The target is a DJ-1/PfpI domain-containing protein from Aspergillus.

Target sequence: MSATEISHCQLRIGVLMVGVNQLLDIAPVDLLGMLSKDYLSLAGLPTSIQDHGLNVEIQYISDTGGFHGTTAGAALRVTHLLESPHCAPGKLDILLLPGSDTFTPTENVLKFVQGHSAGQGTTILAICTGTFTGAHAGIFDGKIATGPRAFYKELRQQFPLVKWVDRRWASDGNVWRSAFLD

Starting minibinder: MTEKQKLFRKAGDLFAEIVQYFQDNPDEPKSKAYKGILEMLAFLLAVLFQFDPNVTVEYDPKENRITVRRHN

Computed backbone of the complex, before any changes:
């Protein structure tokens, strides 16, 4: 490819914010952000790497607008509501489920997660206690999944249809779970 | 390969290049900052390469090192 060709592949990432989110569990979106040309330039990586940069769109999605609280005193600006057509099934490539203080999300949150899981176009990443959001939505039912070790007894008890395994991460179809930040 | 699968492979290739740069330049300040999160980087690489069965992503916790292997 010539040096004048520009990649216009758009990677579309949603972060689902519920309750008071664990700020550290959102970090994977910052790492995926390194795929963008602007981020690569800001980070000062070599031009040969910057030339491969992608368009990356990151949405911070909640059931309410304004700012969404996280641990450690930070609040994140909500960019899209759950009902926005811009984050409907088919409009995201990756949906991150970070952990929070909410173990039983609202019905609207669960429907949002269910819709993305059923669409097969969205890769869903559950981090730490974000596993409860996914499990309540039923997206792990009948599938291999892992969860935070501190909650294994609770997860097995509440979600017996899930094949819980003790791994650092696990995947089954379009659903991925990481124990990294447990 | 679908358009989504091509996008993920392209993203995976780029991310692997970034990770390799960090591992090859351990004394740079940015490389030091990411050293503590290499397992999360390995996880994200595995996600991005999910549609390419010829790629294996390994994280060695003893060496704190990521290896991306391409087979066939």
């Amino acid at each position: 490819m010539s040096a004048t060709e520009i990649s216009h592949c758009q990677l579309r990432i949603g972060v689902l914010m519920v309750g008071v989110n664990q700020l550290l569990d959102i970090a994977p979106v910052d790492l995926l952000g390194m795929l963008s040309k602007d981020y690569l330039s800001l980070a000062g990586l070599p031009t040969s790497i910057q030339d491969h940069g992608l368009n990356v769109e990151i949405q911070y999605i909640s059931d309410t607008g304004g700012f969404h609280g996280t641990t450690a005193g930070a609040a994140l600006r909500v960019t899209h509501l759950l009902e926005s057509p811009h984050c409907a099934p088919g409009k995201l490539d990756i949906l991150l489920l970070p952990g929070s203080d909410t173990f039983t999300p609202t019905e609207n949150v669960l429907k949002f997660v269910q819709g993305h899981s059923a669409g097969q176009g969205t890769t869903i990443l559950a981090i730490c206690t974000g596993t409860f959001t996914g499990a309540h939505a039923g997206i792990f039912d009948g599938k291999i999944a892992t969860g935070p070790r501190a909650f294994y007894k609770e997860l097995r008890q509440q979600f017996p249809l899930v094949k819980w395994v003790d791994r650092r991460w696990a995947s089954d179809g379009n659903v991925w779970r990481s124990a990294f930040l447990d | 390969m679908t358009e989504k699968q091509k996008l993920f492979r392209k993203a995976g290739d780029l991310f692997a290049e970034i990770v390799q740069y960090f591992q090859d330049n351990p004394d740079e300040p940015k490389s030091k900052a990411y050293k503590g999160i290499l397992e999360m980087l390995a996880f994200l690489l595995a996600v991005l390469f999910q549609f390419d069965p010829n790629v294996t992503v390994e994280y060695d916790p003893k060496e704190n090192r990521i290896t991306v292997r391409r087979h066939n």

All structures and binding changes here are computational predictions, not measurements.

The first candidate makes the binder edits A11S, I18V, F43L and L44F. The original A11 touches target L35, I18 meets target M34, L40 and L45, F43 lies against target W169 and W176 through S178, and L44 rests on target P28, L31 and L32. Do these edits hurt binding?

Prediction: No, they are essentially neutral, so the starting design remains the incumbent, the best so far and the base for new edits. S11 barely reaches the target and V18 keeps only target M34, while L43 and F44 both reach target L125. Lost and gained packing may offset each other.

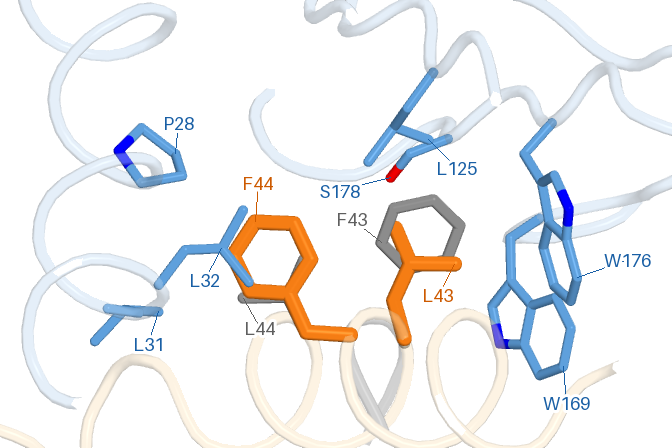
F43L and L44F near target P28, L31, L125 and W176, with old side chains grey, new ones orange and target residues blue. These views use one predicted model apiece and draw its polar contacts as dashes; the description keeps to bonds found in a majority of the models.

Binder L48, in helix 3, only grazes target L32 and L35. Would L48K disrupt binding?

Prediction: Yes, binding is disrupted. The candidate cannot be placed confidently, so its contacts are unknown. A charge may be costly beside these target leucines, even where the original contact is faint.

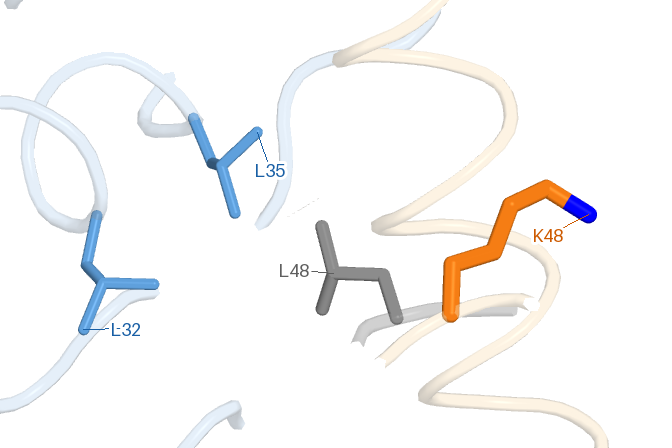
L48K beside target L32 and L35.

Binder A46, also in helix 3, sits against target W169 and W176. Does A46T favour or disfavour binding?

Prediction: It does neither, and a tie is not carried forward. T46 keeps target W176, but both it and binder A42 lose target W169. The site seems to tolerate a slightly larger, more polar side chain.

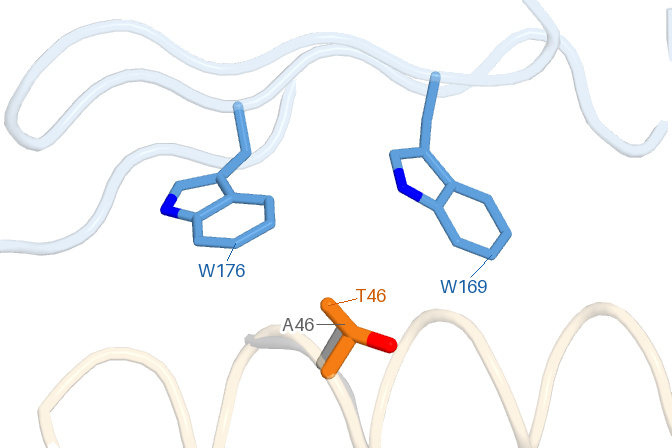
A46T with target W169 and W176.

The next candidate combines L7I, L14A, F22M and L44F. In helix 1, binder L7 touches target C9 and L11, L14 meets target L35, L40 and H52, and F22 covers target M34 and L45; in helix 3, L44 rests on target P28, L31 and L32. Which binds more tightly, candidate or incumbent?

Prediction: The incumbent does. A14 retains only target H52, M22 retains only target M34, and I7 hardly makes contact, although F44 adds target L125. Thinner hydrophobic packing along helix 1 is a plausible cause, but no single edit can be blamed.

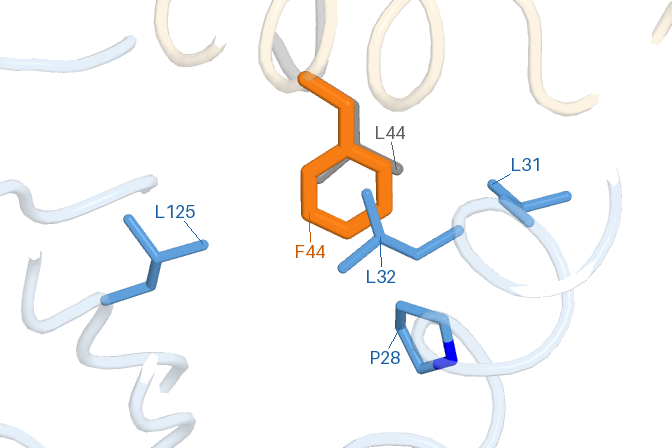
L44F among target P28, L31, L32 and L125.

Now take L7M, K10R, A42N and L44M. Binder L7 contacts target C9 and L11, K10 target L54, A42 target W169, and L44 target P28, L31 and L32. Before this candidate goes on an order sheet, does binding suffer?

Prediction: No, it is about the same. M7 touches target C9 and Q10, M44 keeps target P28 and L32, and R10 and N42 make only glancing contacts. The methionines may preserve enough hydrophobic packing.

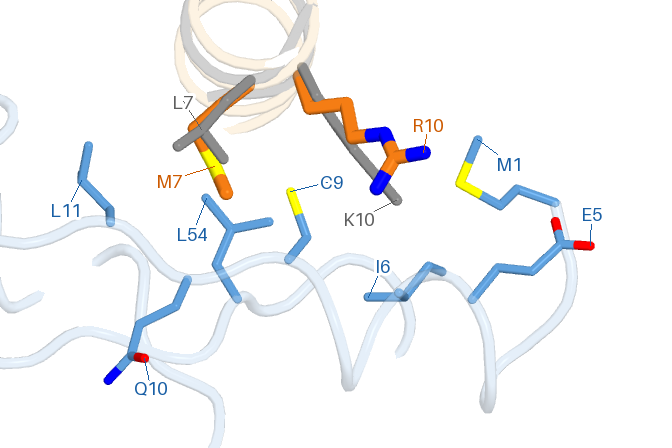
L7M and K10R near target C9, Q10, L11 and L54.

Binder E17 touches target I49 and hydrogen-bonds to target H52. M40 meets target P28, L31, F180 and L181, L41 meets target L31, and F43 lies against target W169 and W176 through S178. Would E17F, M40V, L41Y and F43I together disrupt binding?

Prediction: No, binding looks undisturbed. F17 trades the hydrogen bond for packing against target H52, V40 loses target L181, Y41 adds target M34, and I43 keeps target W169 and S178. Each replacement offers nonpolar surface, which may explain the tolerance.

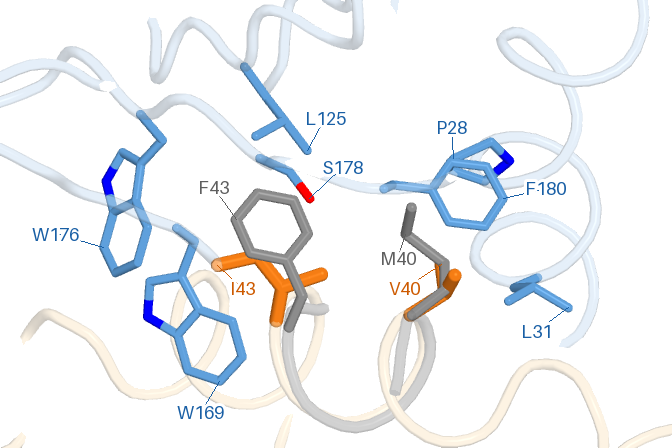
F43I and M40V with target P28, L31, W169, S178 and F180.

E17Y alone replaces the binder glutamate that contacts target I49 and H52. Does it favour or disfavour binding?

Prediction: Neither. Y17 stays against target I49 without bonding to H52, suggesting that this hydrogen bond is dispensable.

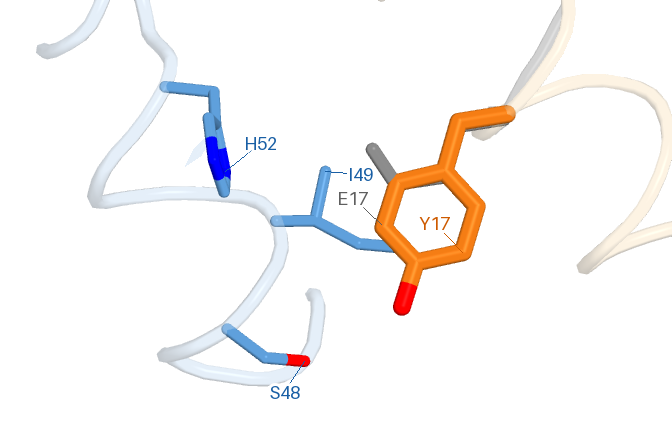
E17Y beside target S48, I49 and H52.

Consider A11L, Y21G, I37P and F43T. Binder A11 touches target L35, Y21 covers target L45, P46 and I49, the loop residue I37 meets target L31 and F180, and F43 occupies the target's W169 and W176 patch. Does the candidate or the incumbent bind more tightly?

Prediction: The incumbent. G21 has no stable contact, P37 only brushes the target, and T43 hydrogen-bonds to target S178 but leaves both tryptophans. Binder L11 adds target L11 and L54, apparently too little to compensate. Lost aromatic packing may be responsible, and glycine may also loosen helix 1.

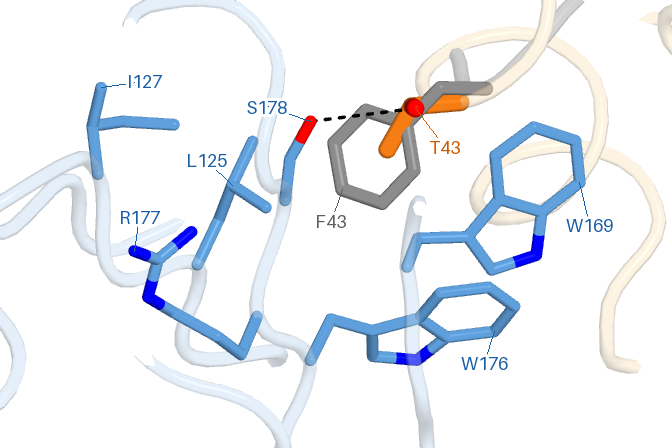
F43T near target W169, W176 and S178.

Another candidate carries E17Y, L44E, L48R and Q50E. Binder E17 contacts target I49 and H52, L44 rests on target P28, L31 and L32, L48 grazes target L32 and L35, and Q50 touches target W176 while hydrogen-bonding to target T123. Does this set hurt binding?

Prediction: Yes, binding suffers greatly. No reliable bound arrangement emerges, so there are no new contacts to read. Since E17Y alone is neutral, suspicion falls on the new charges, especially at binder positions 44 and 48, where burial against target leucines would strip them of water.

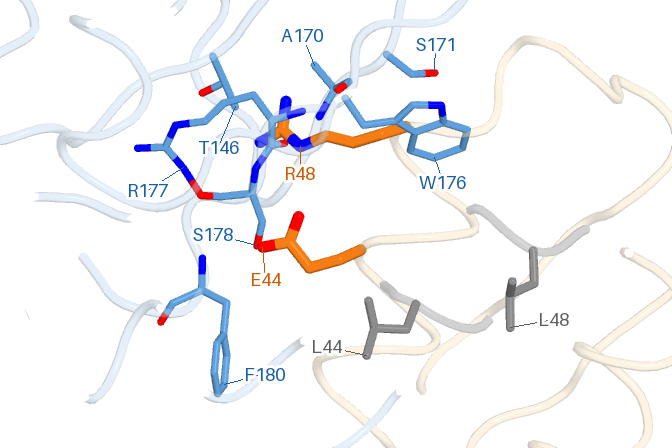
L44E and L48R, overlaid on the incumbent's pose, with target W176, R177, S178 and F180.

Binder L41 leans on target L31. Would L41R disrupt binding?

Prediction: No, binding appears unchanged. R41 still touches target L31. Its hydrocarbon stem may supply the packing while its charged tip stays in water.

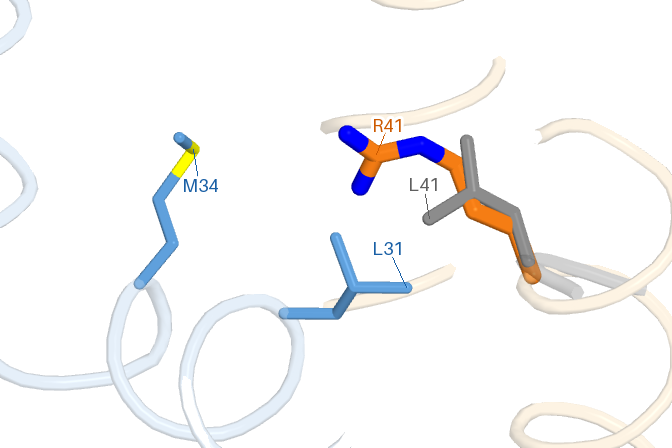
L41R beside target L31 and M34.

Binder L7 lies against target C9 and L11. Is L7I, on its own, favourable or unfavourable for binding?

Prediction: It is neither. I7 keeps target L11 and exchanges target C9 for Q10, so a similar hydrophobic side chain seems sufficient.

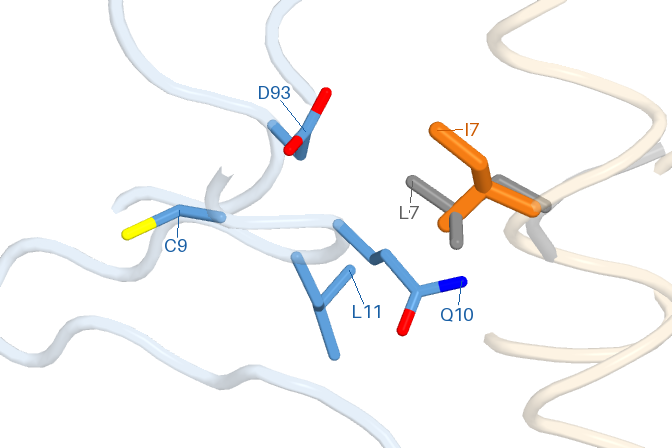
L7I with target C9, Q10, L11 and D93.

Next come A11K, L14Y, M40I and L44I. Binder A11 and L14 share target L35, with L14 also on target L40 and H52. Binder M40 and L44 both lie over target P28 and L31. Which binds more tightly, this candidate or the incumbent?

Prediction: The incumbent does. K11 gains a salt bridge to target D93 and a hydrogen bond to the target Q10 backbone, while I40 and I44 keep most of the earlier packing. However, K11 and Y14 both leave target L35, and binder I18 loses target M34 and L45. The polar gains may not repay the disturbed packing of helix 1.

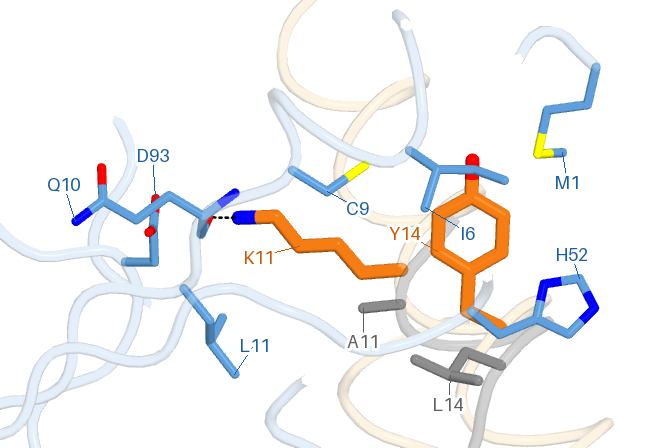
L14Y and A11K near target Q10, L11, H52 and D93.

Binder E39, in helix 3, forms a salt bridge with target R168 and touches target F180. Does E39D hurt binding?

Prediction: No, it helps greatly, and this candidate becomes the incumbent. D39 has the same partners, so the contacts do not explain the gain. Aspartate is one methylene shorter and might hold the salt bridge with less loss of flexibility.

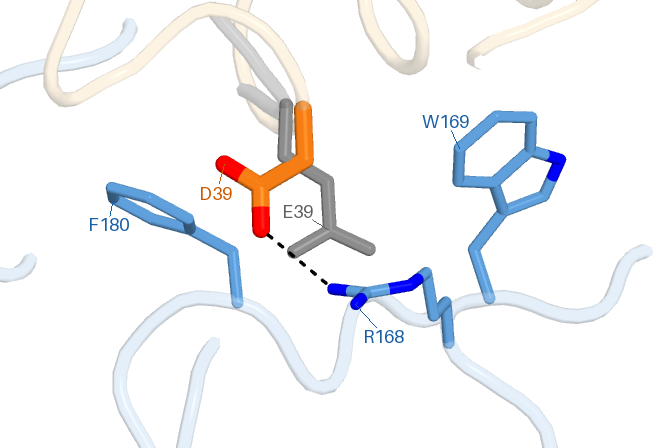
E39D with target R168, W169 and F180.

Binder K32, in helix 2, has no lasting contact with the target. With D39 in place, would K32Q disrupt binding?

Prediction: No, binding looks undisturbed. Q32 also stays clear of the target, which probably explains why removing the charge matters little.

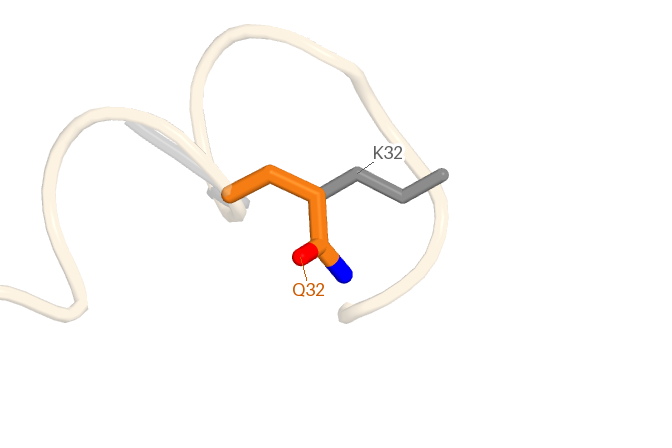
K32Q, with no target residue near enough to draw.

Now consider K4R, F15L, I37Y and L41M. In the incumbent, K4 only brushes target D93 and G121, F15 covers target L31, M34 and L35, I37 meets target L31 and F180, and L41 touches target L31. Does the combination favour or disfavour binding?

Prediction: It favours binding, and all four edits join D39 in the incumbent. R4 forms a salt bridge with target D93 and hydrogen-bonds to target T123 and the backbones of target D93 and G121. L15 keeps only target L35, M41 holds target L31, and Y37 just grazes it. Arginine's branched tip, well suited to such a network, is a plausible source of the gain, but no candidate isolates it.

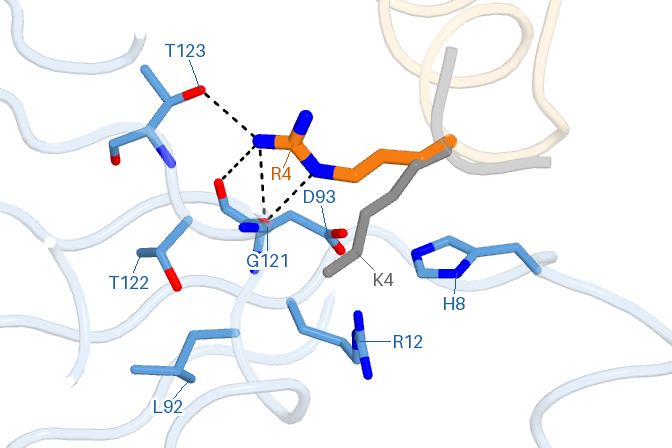
K4R among target D93, G121, T122 and T123.

Binder F22 rests on target M34 and L45. Which binds more tightly, the F22D candidate or the incumbent?

Prediction: The incumbent. D22 makes no persistent contact with the target. A short, charged side chain probably cannot replace a ring on this hydrophobic surface.

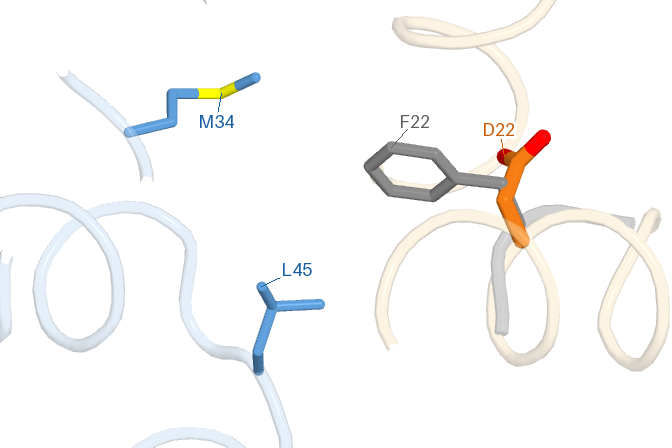
F22D beside target M34 and L45.

Take Y21P, M41R, F43K and V47I. Binder Y21 covers target L45, P46 and I49, M41 touches target L31, F43 now spans target L125, W169 and W176 through S178, and V47 meets target L125 and W176. Do these edits hurt binding?

Prediction: Yes, severely. P21 loses its hold on the target, K43 keeps only target W169, and I47 only target L125, while R41 still reaches target L31. Arginine is tolerated at binder position 41 in the starting design, so likelier causes are proline in helix 1 and a charge at the tryptophan patch, each replacing an aromatic ring.

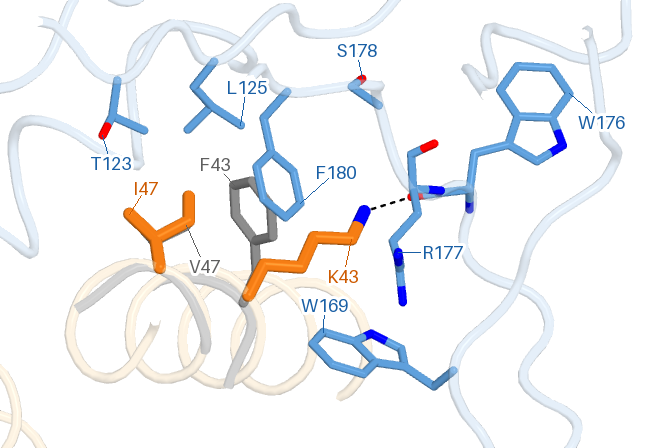
F43K and V47I near target L125, W169, W176 and S178.

Binder E3 grazes target H8, L15 touches target L35, E17 contacts target I49 and H52, and Y59, on a strand, leans on target R168. Would E3D, L15P, E17R and Y59F disrupt binding?

Prediction: Yes, binding is badly disrupted. D3 has no stable contact, though P15 keeps target L35, R17 bonds to target H52, and F59 stays on target R168. Binder R4 loses its hydrogen bonds to target D93, G121 and T123, bonding instead to the target G90 backbone and nearing the like-charged target R12. Proline may distort helix 1 and displace R4, although its effect is not isolated.

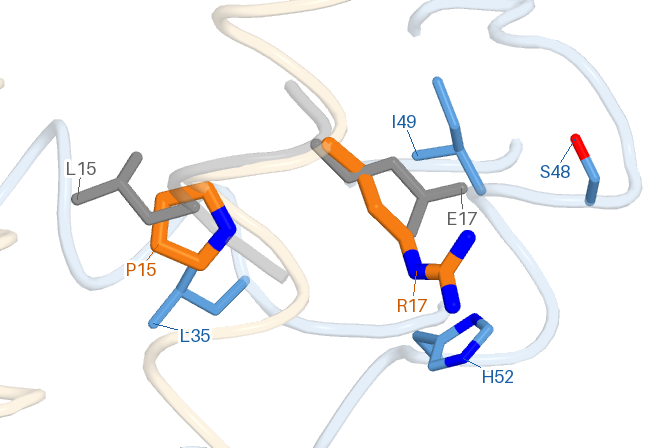
E17R and L15P with target L35, S48, I49 and H52.

The best design carries K4R, F15L, I37Y, E39D and L41M. Its interface is modelled with confidence, and it is predicted to bind far better than the start.

Final sequence: MTERQKLFRKAGDLLAEIVQYFQDNPDEPKSKAYKGYLDMMAFLLAVLFQFDPNVTVEYDPKENRITVRRHN

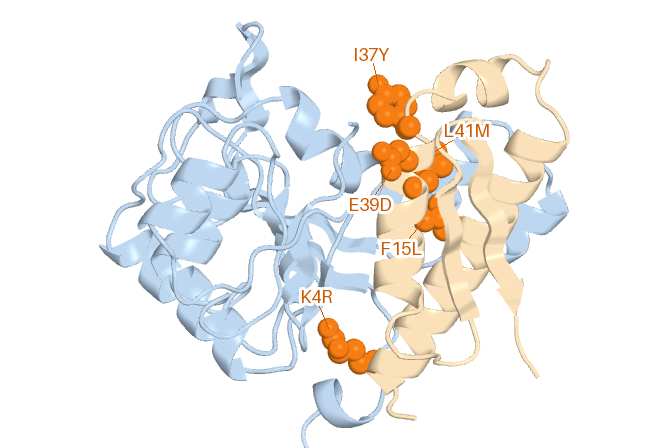
The whole final complex, with the target pale blue, the binder pale orange and side chains that differ from the start as orange spheres.

Against this target, the predictions favour a broad hydrophobic face supported by well-placed salt bridges. The clearest preference is aspartate over glutamate at binder position 39, opposite target R168. Arginine at binder position 4, facing target D93, G121 and T123, also looks useful, though it shares credit with its companion edits.

Along helix 1, the favoured design keeps bulky nonpolar or aromatic side chains at binder positions 14, 18, 21 and 22, covering target M34, L35, L40, L45 and I49. In helix 3, it keeps hydrophobic residues at 40 and 44 against target P28 and L31, and at 43 and 47 against the target's L125, W169 and W176 patch. Exact identity seems flexible, since leucine or isoleucine at binder position 43 and phenylalanine or methionine at 44 appear in neutral candidates. Binder positions 7, 17, 32, 41 and 46 each tolerate the single edit tried there.

The predictions argue directly against aspartate at binder position 22 and lysine at 48. With less certainty, because the edits come in groups, they also discourage charges at 43 and 44, much larger residues at 11, alanine or tyrosine at 14, and proline or glycine within helix 1.